Client: My target is an acyl carrier protein from Paenibacillus: MDIGNQVRMLMSVDGCGILQAGEIQDTRTLYDIGLDSLRFMELVILLEERFGIELPDDILEVEPETMVSDIIGAVEACLIKKREQSSYGLTGDEANG

My starting minibinder has 63 residues: GPSLEEEVTERVIAELREIIEELAENGEFDQRENAKALIRFLRERFKILRVEIRRELEEELAQ

Here is the predicted structure of the unmutated complex.
């Protein structure tokens, strides 16, 4: 499952949100899709658990008008940084499963 | 079926959701406290819950 789909699922009724995953579009704001400050806190925890990352301080102060794509991008950036910090990046196809 | 780790994760998330919902119902989010402090609390709570729930599920499976 690609990263964007996983993030949108966590923003949906299958995670911490109130909309179906198909209603969550990358250009909608977190506030627009019903993610108030409470659900955003839950989302941060869900994202960190799902992807094994820790979101940076800047994103933790994210405002409700932040877009879905901004969150997806933040997750992607953390995964890239996590891979670089390990210094054991494989250029091949063997992903940690 | 889901692995043990998936079941642990699902239960931890459900427990965190209950905590967050209770905090909202009690008006704990009415003050403009720093989101960082709340996230820090939830991160610590998550770690504790993960250990406890894993132990409980392992005990249930050992019955």
């Amino acid at each position: 499952m690609d990263i964007g789909n996983q993030v949108r699922m966590l923003m949906s009724v299958d995670g911490c949100g109130i909309l179906q995953a198909g209603e969550i579009q990358d250009t909608r704001t977190l506030y627009d899709i019903g993610l108030d400050s409470l659900r955003f806190m839950e989302l941060v925890i869900l994202l960190e658990e799902r992807f094994g990352i820790e979101l940076p301080d800047d994103i933790l102060e994210v405002e409700p008008e932040t877009m879905v794509s901004d969150i997806i991008g933040a997750v992607e950036a953390c995964l890239i940084k996590k891979r670089e910090q390990s210094s054991y990046g494989l250029t091949g196809d063997e992903a940690n499963g | 079926g889901p692995s043990l780790e998936e079941e642990v994760t699902e239960r931890v998330i459900a427990e965190l959701r209950e905590i967050i919902e209770e905090l909202a119902e009690n008006g704990e989010f009415d003050q403009r406290e720093n989101a960082k402090a709340l996230i820090r609390f939830l991160r610590e709570r998550f770690k504790i819950l993960r250990v406890e729930i894993r132990r409980e599920l392992e005990e249930e499976l050992a019955q």

How does it sit on the target?

Consultant: Its two helices, joined by a loop, find no reliable placement. All structures and outcomes here are computed predictions, not laboratory measurements.

Client: What about F29V/K36I, in the binder's loop and second helix?

Consultant: The modelled interface improves, making this the incumbent, the design to build on and compare against. V29 rests on target S37, L38 and M41, and I36 on target D57 and E61. Branched nonpolar side chains may help seat the binder, though this design cannot divide the credit.

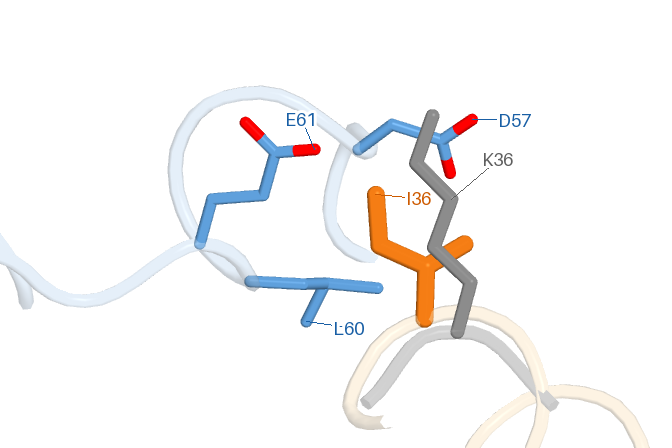
K36I near target D57, L60 and E61, with the old side chain gray, the new one orange and target residues blue. Only one of the repeated predictions is pictured each time, with dashes for its possible hydrogen bonds; the description keeps to bonds found in a majority of the models.

Client: In the first helix, I20 touches target L38 and E42, and A24 touches that same leucine. What does I20V/A24F do?

Consultant: Predicted binding is weaker. V20 keeps only target L38, F24 meets target S37, and binder V29 loses its contacts despite gains elsewhere. The bulky ring may displace the loop, but either replacement could be responsible.

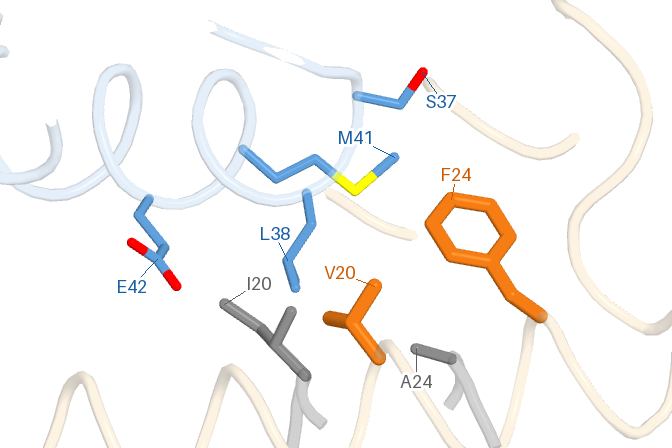
I20V/A24F with target S37, L38, M41 and E42.

Client: And I36K, restoring lysine where isoleucine meets target D57 and E61?

Consultant: The design is predicted to bind more weakly, although K36 keeps both contacts, reaches target L60 and forms a salt bridge with E61. Isoleucine is therefore preferred, perhaps because partly burying a charge costs more than the bridge repays.

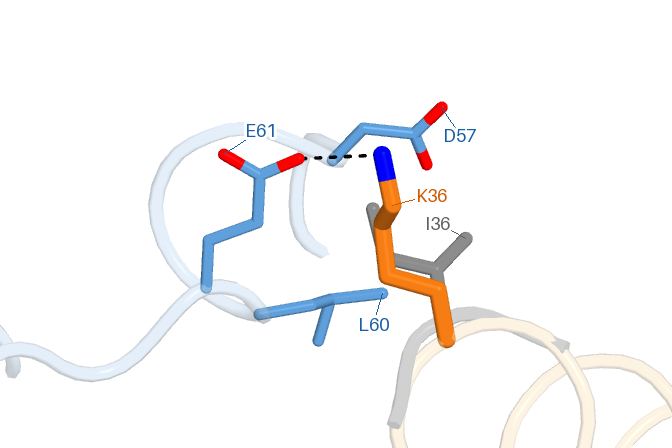
I36K with target D57, L60 and E61.

Client: Second-helix R43 pairs with target E48 and E54 and hydrogen-bonds to the L55 backbone. How does R43Q fare?

Consultant: The modelled interface deteriorates, and the binder's placement becomes uncertain. Shorter, neutral glutamine probably cannot replace arginine among these acidic groups.

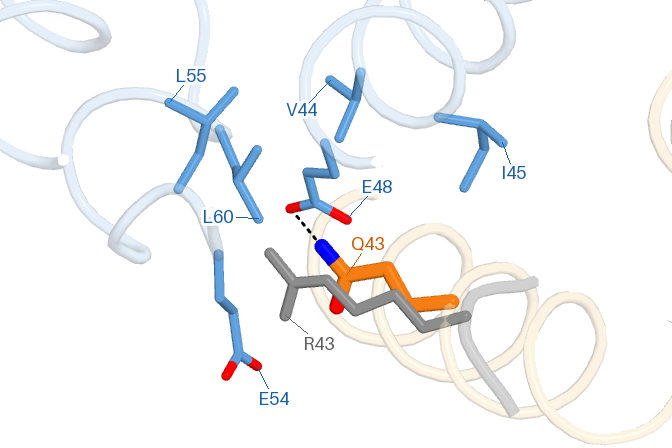
R43Q with target V44, I45, E48, E54, L55 and L60.

Client: What about G1S, at the binder's tip, which makes no lasting target contact?

Consultant: Predicted binding is essentially unchanged. Serine finds no steady partner either, and the incumbent keeps glycine.

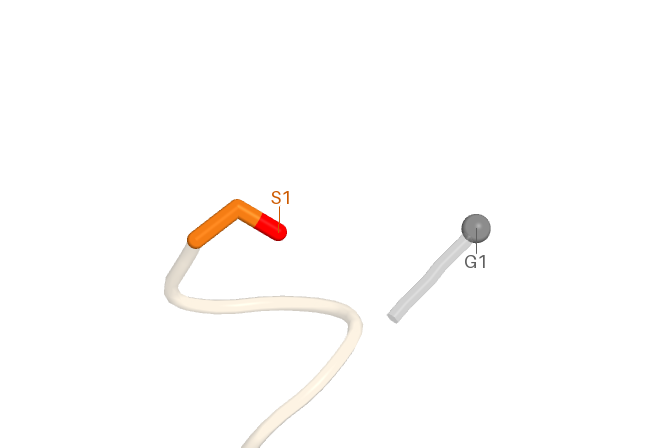
G1S, with the old binder laid onto the new pose and no target residue near enough to draw.

Client: On the second helix, L42 touches target M41 and I45, while R50 pairs with target E49. What follows from L42W/R50N?

Consultant: Predicted binding is far weaker, with no dependable pose. Tryptophan may crowd the surface, and asparagine lacks the charge for a salt bridge, but their effects are not separated.

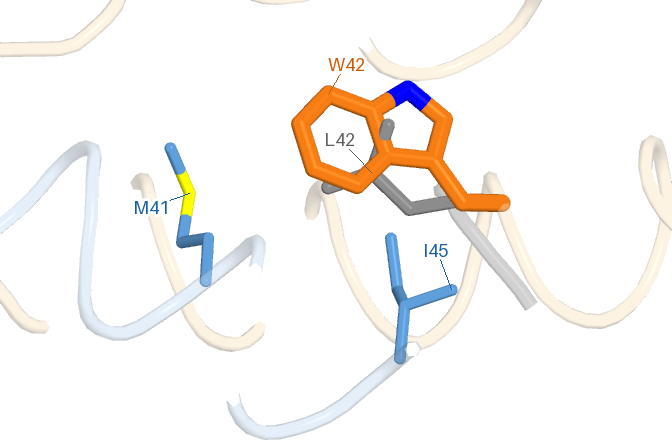
L42W with target M41 and I45.

Client: First-helix T9 only grazes target E49. What happens with T9Y?

Consultant: The modelled interface deteriorates sharply, and no clear docking arrangement remains. There may be too little room for an aromatic ring.

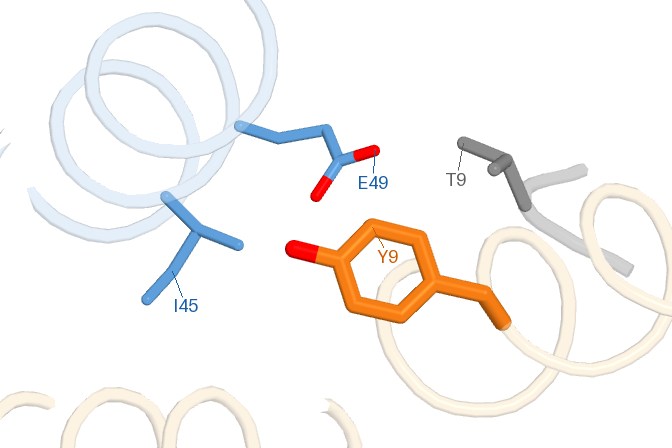
T9Y laid onto the earlier design's pose, with target I45 and E49.

Client: And I20P, where the binder's isoleucine lies against target L38 and E42?

Consultant: This design is predicted to bind more weakly and has no settled placement. Proline lacks the backbone hydrogen-bond donor a helix needs, so it probably distorts the first helix.

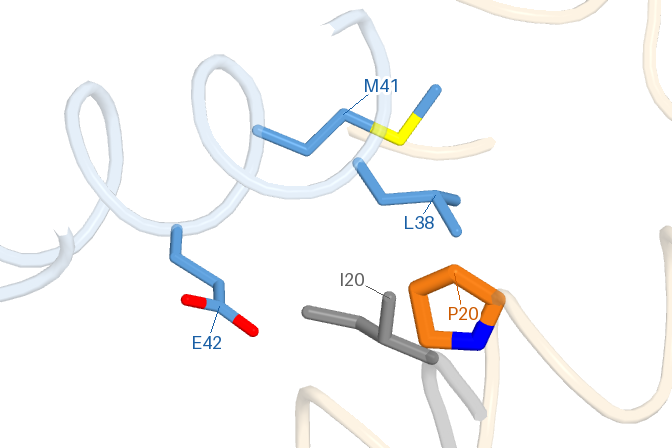
I20P with target L38, M41 and E42.

Client: What does L42A do to the binder's contact with target M41 and I45?

Consultant: Predicted binding stays about level, so the incumbent stands. A42 retains target M41. Binder I13 and I39 pick up target I45 and M41 respectively, while binder V29 loses its contacts. This repacking may compensate for the missing bulk.

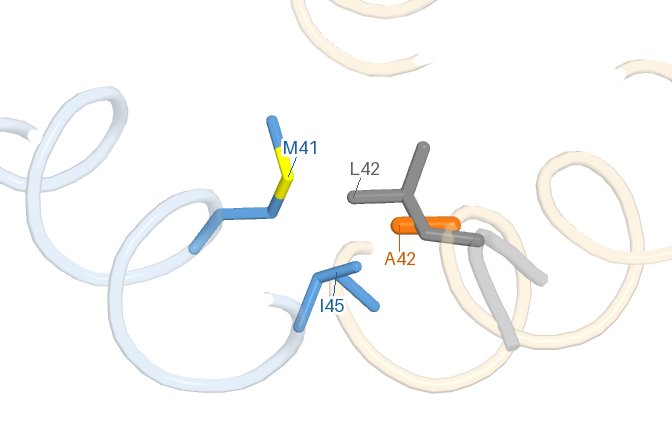
L42A with target M41 and I45.

Client: Second-helix R32 hydrogen-bonds to the backbone of target V62. How about R32K?

Consultant: The modelled interface holds steady overall, and the replacement is not kept. K32 merely brushes target V62 and E63, suggesting that the hydrogen bond contributes little.

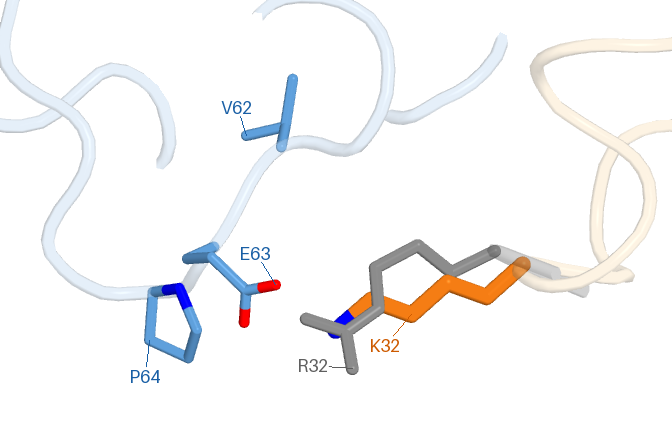
R32K with target V62, E63 and P64.

Client: Further along that helix, F46 leans on target I45 and E49. What about F46R?

Consultant: The design is predicted to bind far more tightly and becomes the incumbent. R46 forms salt bridges with target E48, E49 and E54. Binder I13 also gains target E49, although binder R17 loses its bridge to target E42. A long, positive side chain likely suits this acidic cluster better than a nonpolar ring.

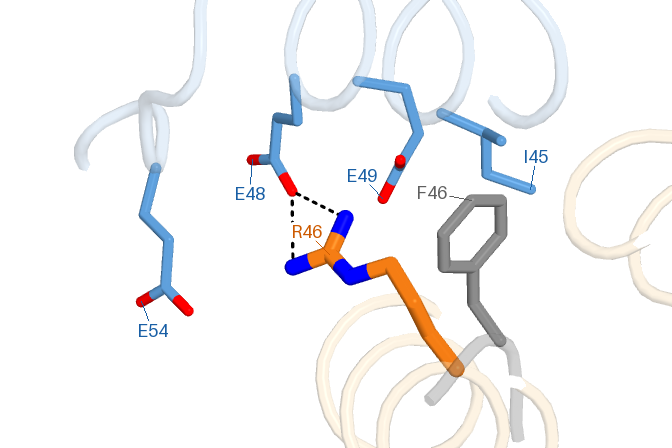
F46R with target I45, E48, E49 and E54.

Client: Binder I20 now touches target M41, E42 and I45, and loop residue V29 touches target S37, L38 and M41. How does I20T/V29L compare?

Consultant: Predicted binding is much weaker. T20 keeps only target M41, L29 retains valine's partners, and the binder's own L38 leaves target M41. Lost nonpolar packing at position 20 is a plausible cause, though both replacements could matter.

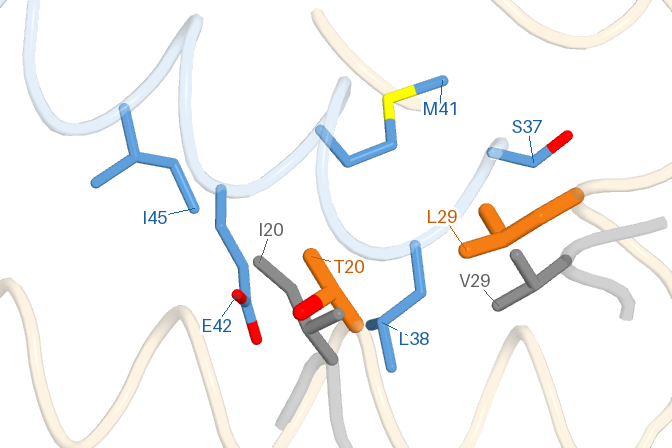
I20T/V29L with target S37, L38, M41, E42 and I45.

Client: First-helix L16 sits against target I45. What does L16Y do?

Consultant: The modelled interface deteriorates greatly. Y16 still meets target I45, and new contacts appear elsewhere, but binder I36 loses target D57 and binder R46 loses its bridge to target E54. The larger ring may shift how both helices sit.

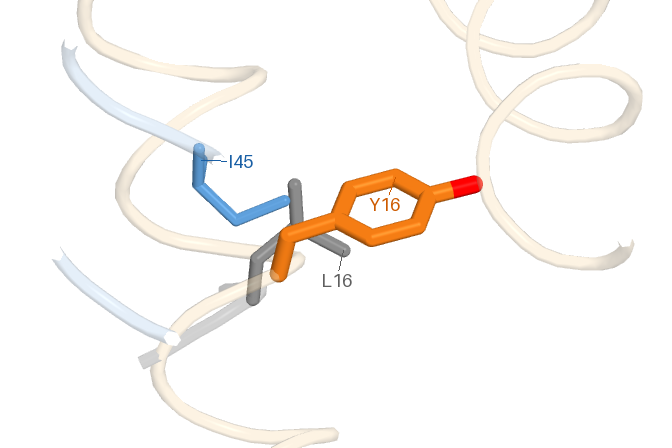
L16Y with target I45.

Client: What about R43Q with binder R46 present? Here R43 bridges to target E48, touches E54 and bonds to the L55 backbone.

Consultant: It is predicted to bind far more weakly, without a reliable pose. The nearby arginine apparently cannot take over R43's role.

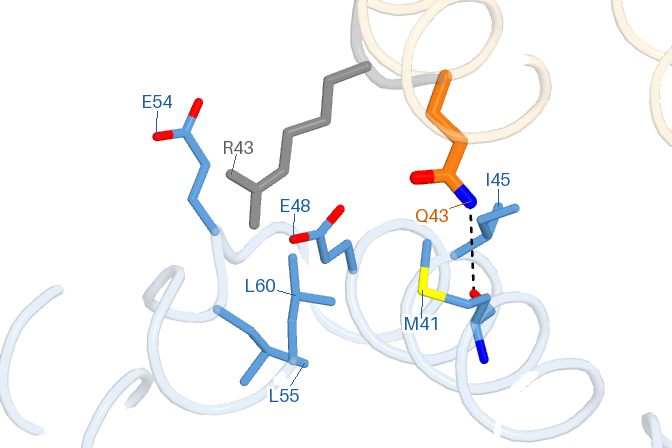
R43Q with target M41, I45, E48, E54, L55 and L60.

Client: And I20T alone, replacing the isoleucine against target M41, E42 and I45?

Consultant: Predicted binding is far weaker, so this replacement does harm even without V29L. T20 hydrogen-bonds to target E42 but loses M41 and I45. That polar bond seems a poor exchange for hydrophobic packing.

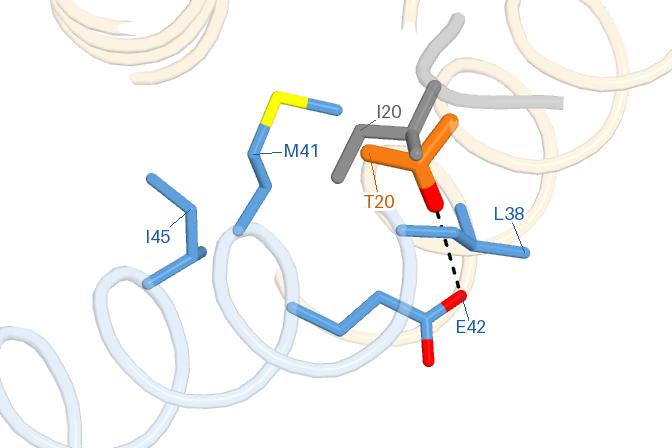
I20T with target L38, M41, E42 and I45.

Client: On the second helix, I36 touches target D57, L60 and E61, and R40 pairs with target D57. What about I36V/R40F?

Consultant: The modelled interface deteriorates. V36 keeps target L60 and E61, while F40 only skims D57. Both replacements loosen contact with that aspartate, which may explain the loss, but neither is tested alone.

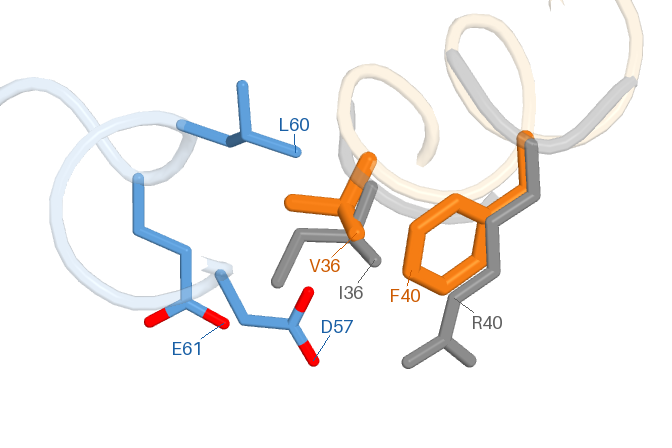
I36V/R40F with target D57, L60 and E61.

Client: First-helix T9 now rests against target E49. How does T9S fare?

Consultant: Predicted binding is stronger, and this becomes the incumbent. S9 keeps the contact and adds a hydrogen bond to target E49. Binder R17 regains its bridge to target E42, while binder R46 lets go of target E49. The smaller serine may position its hydroxyl more freely.

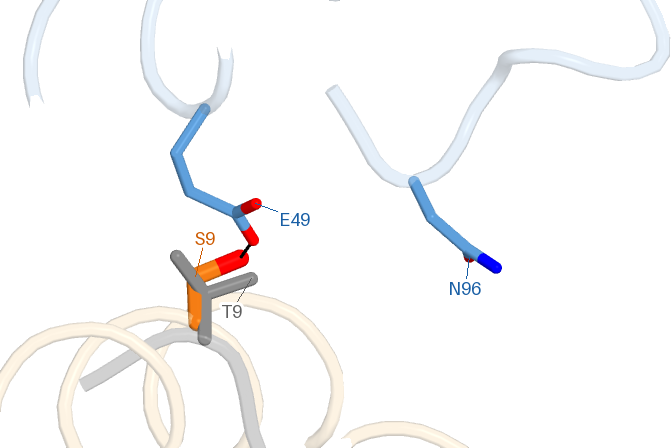
T9S with target E49 and N96.

Client: Which design is best overall?

Consultant: The one carrying T9S/F29V/K36I/F46R, which has a confidently modelled interface and is predicted to bind far more tightly than the start: GPSLEEEVSERVIAELREIIEELAENGEVDQRENAIALIRFLRERRKILRVEIRRELEEELAQ

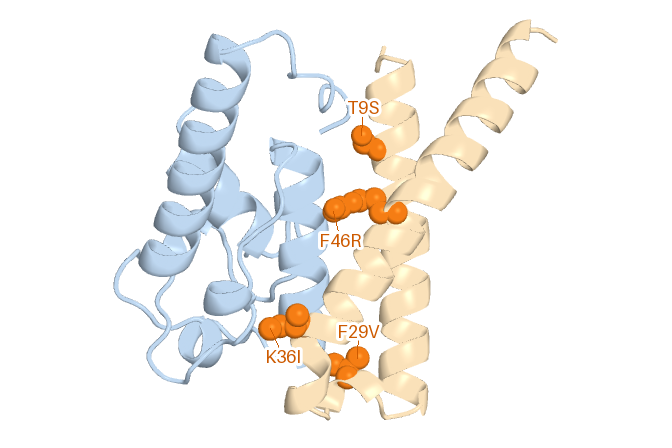
The final complex, with the target pale blue, the binder pale orange and side chains differing from the start as orange spheres.

Client: What does this target want from a binder?

Consultant: The predictions favor aliphatic side chains over the target's hydrophobic stretch of L38, M41, V44 and I45. Binder L16, I20, V29 and I39 supply them, with the clearest evidence for I20. Isoleucine also beats lysine at binder position 36, despite its acidic neighbors.

For the target's acidic E48, E49 and E54, they favor arginine at binder positions 43 and 46 and a small hydrogen-bonding serine at 9. Binder R17, R40 and R50 add salt bridges, though their individual value is untested. Binder positions 1, 32 and 42 tolerate serine, lysine and alanine respectively.

They disfavor tyrosine at binder positions 9 and 16, threonine or proline at 20, and glutamine at 43. A new polar contact appears worthwhile mainly when the surrounding packing survives.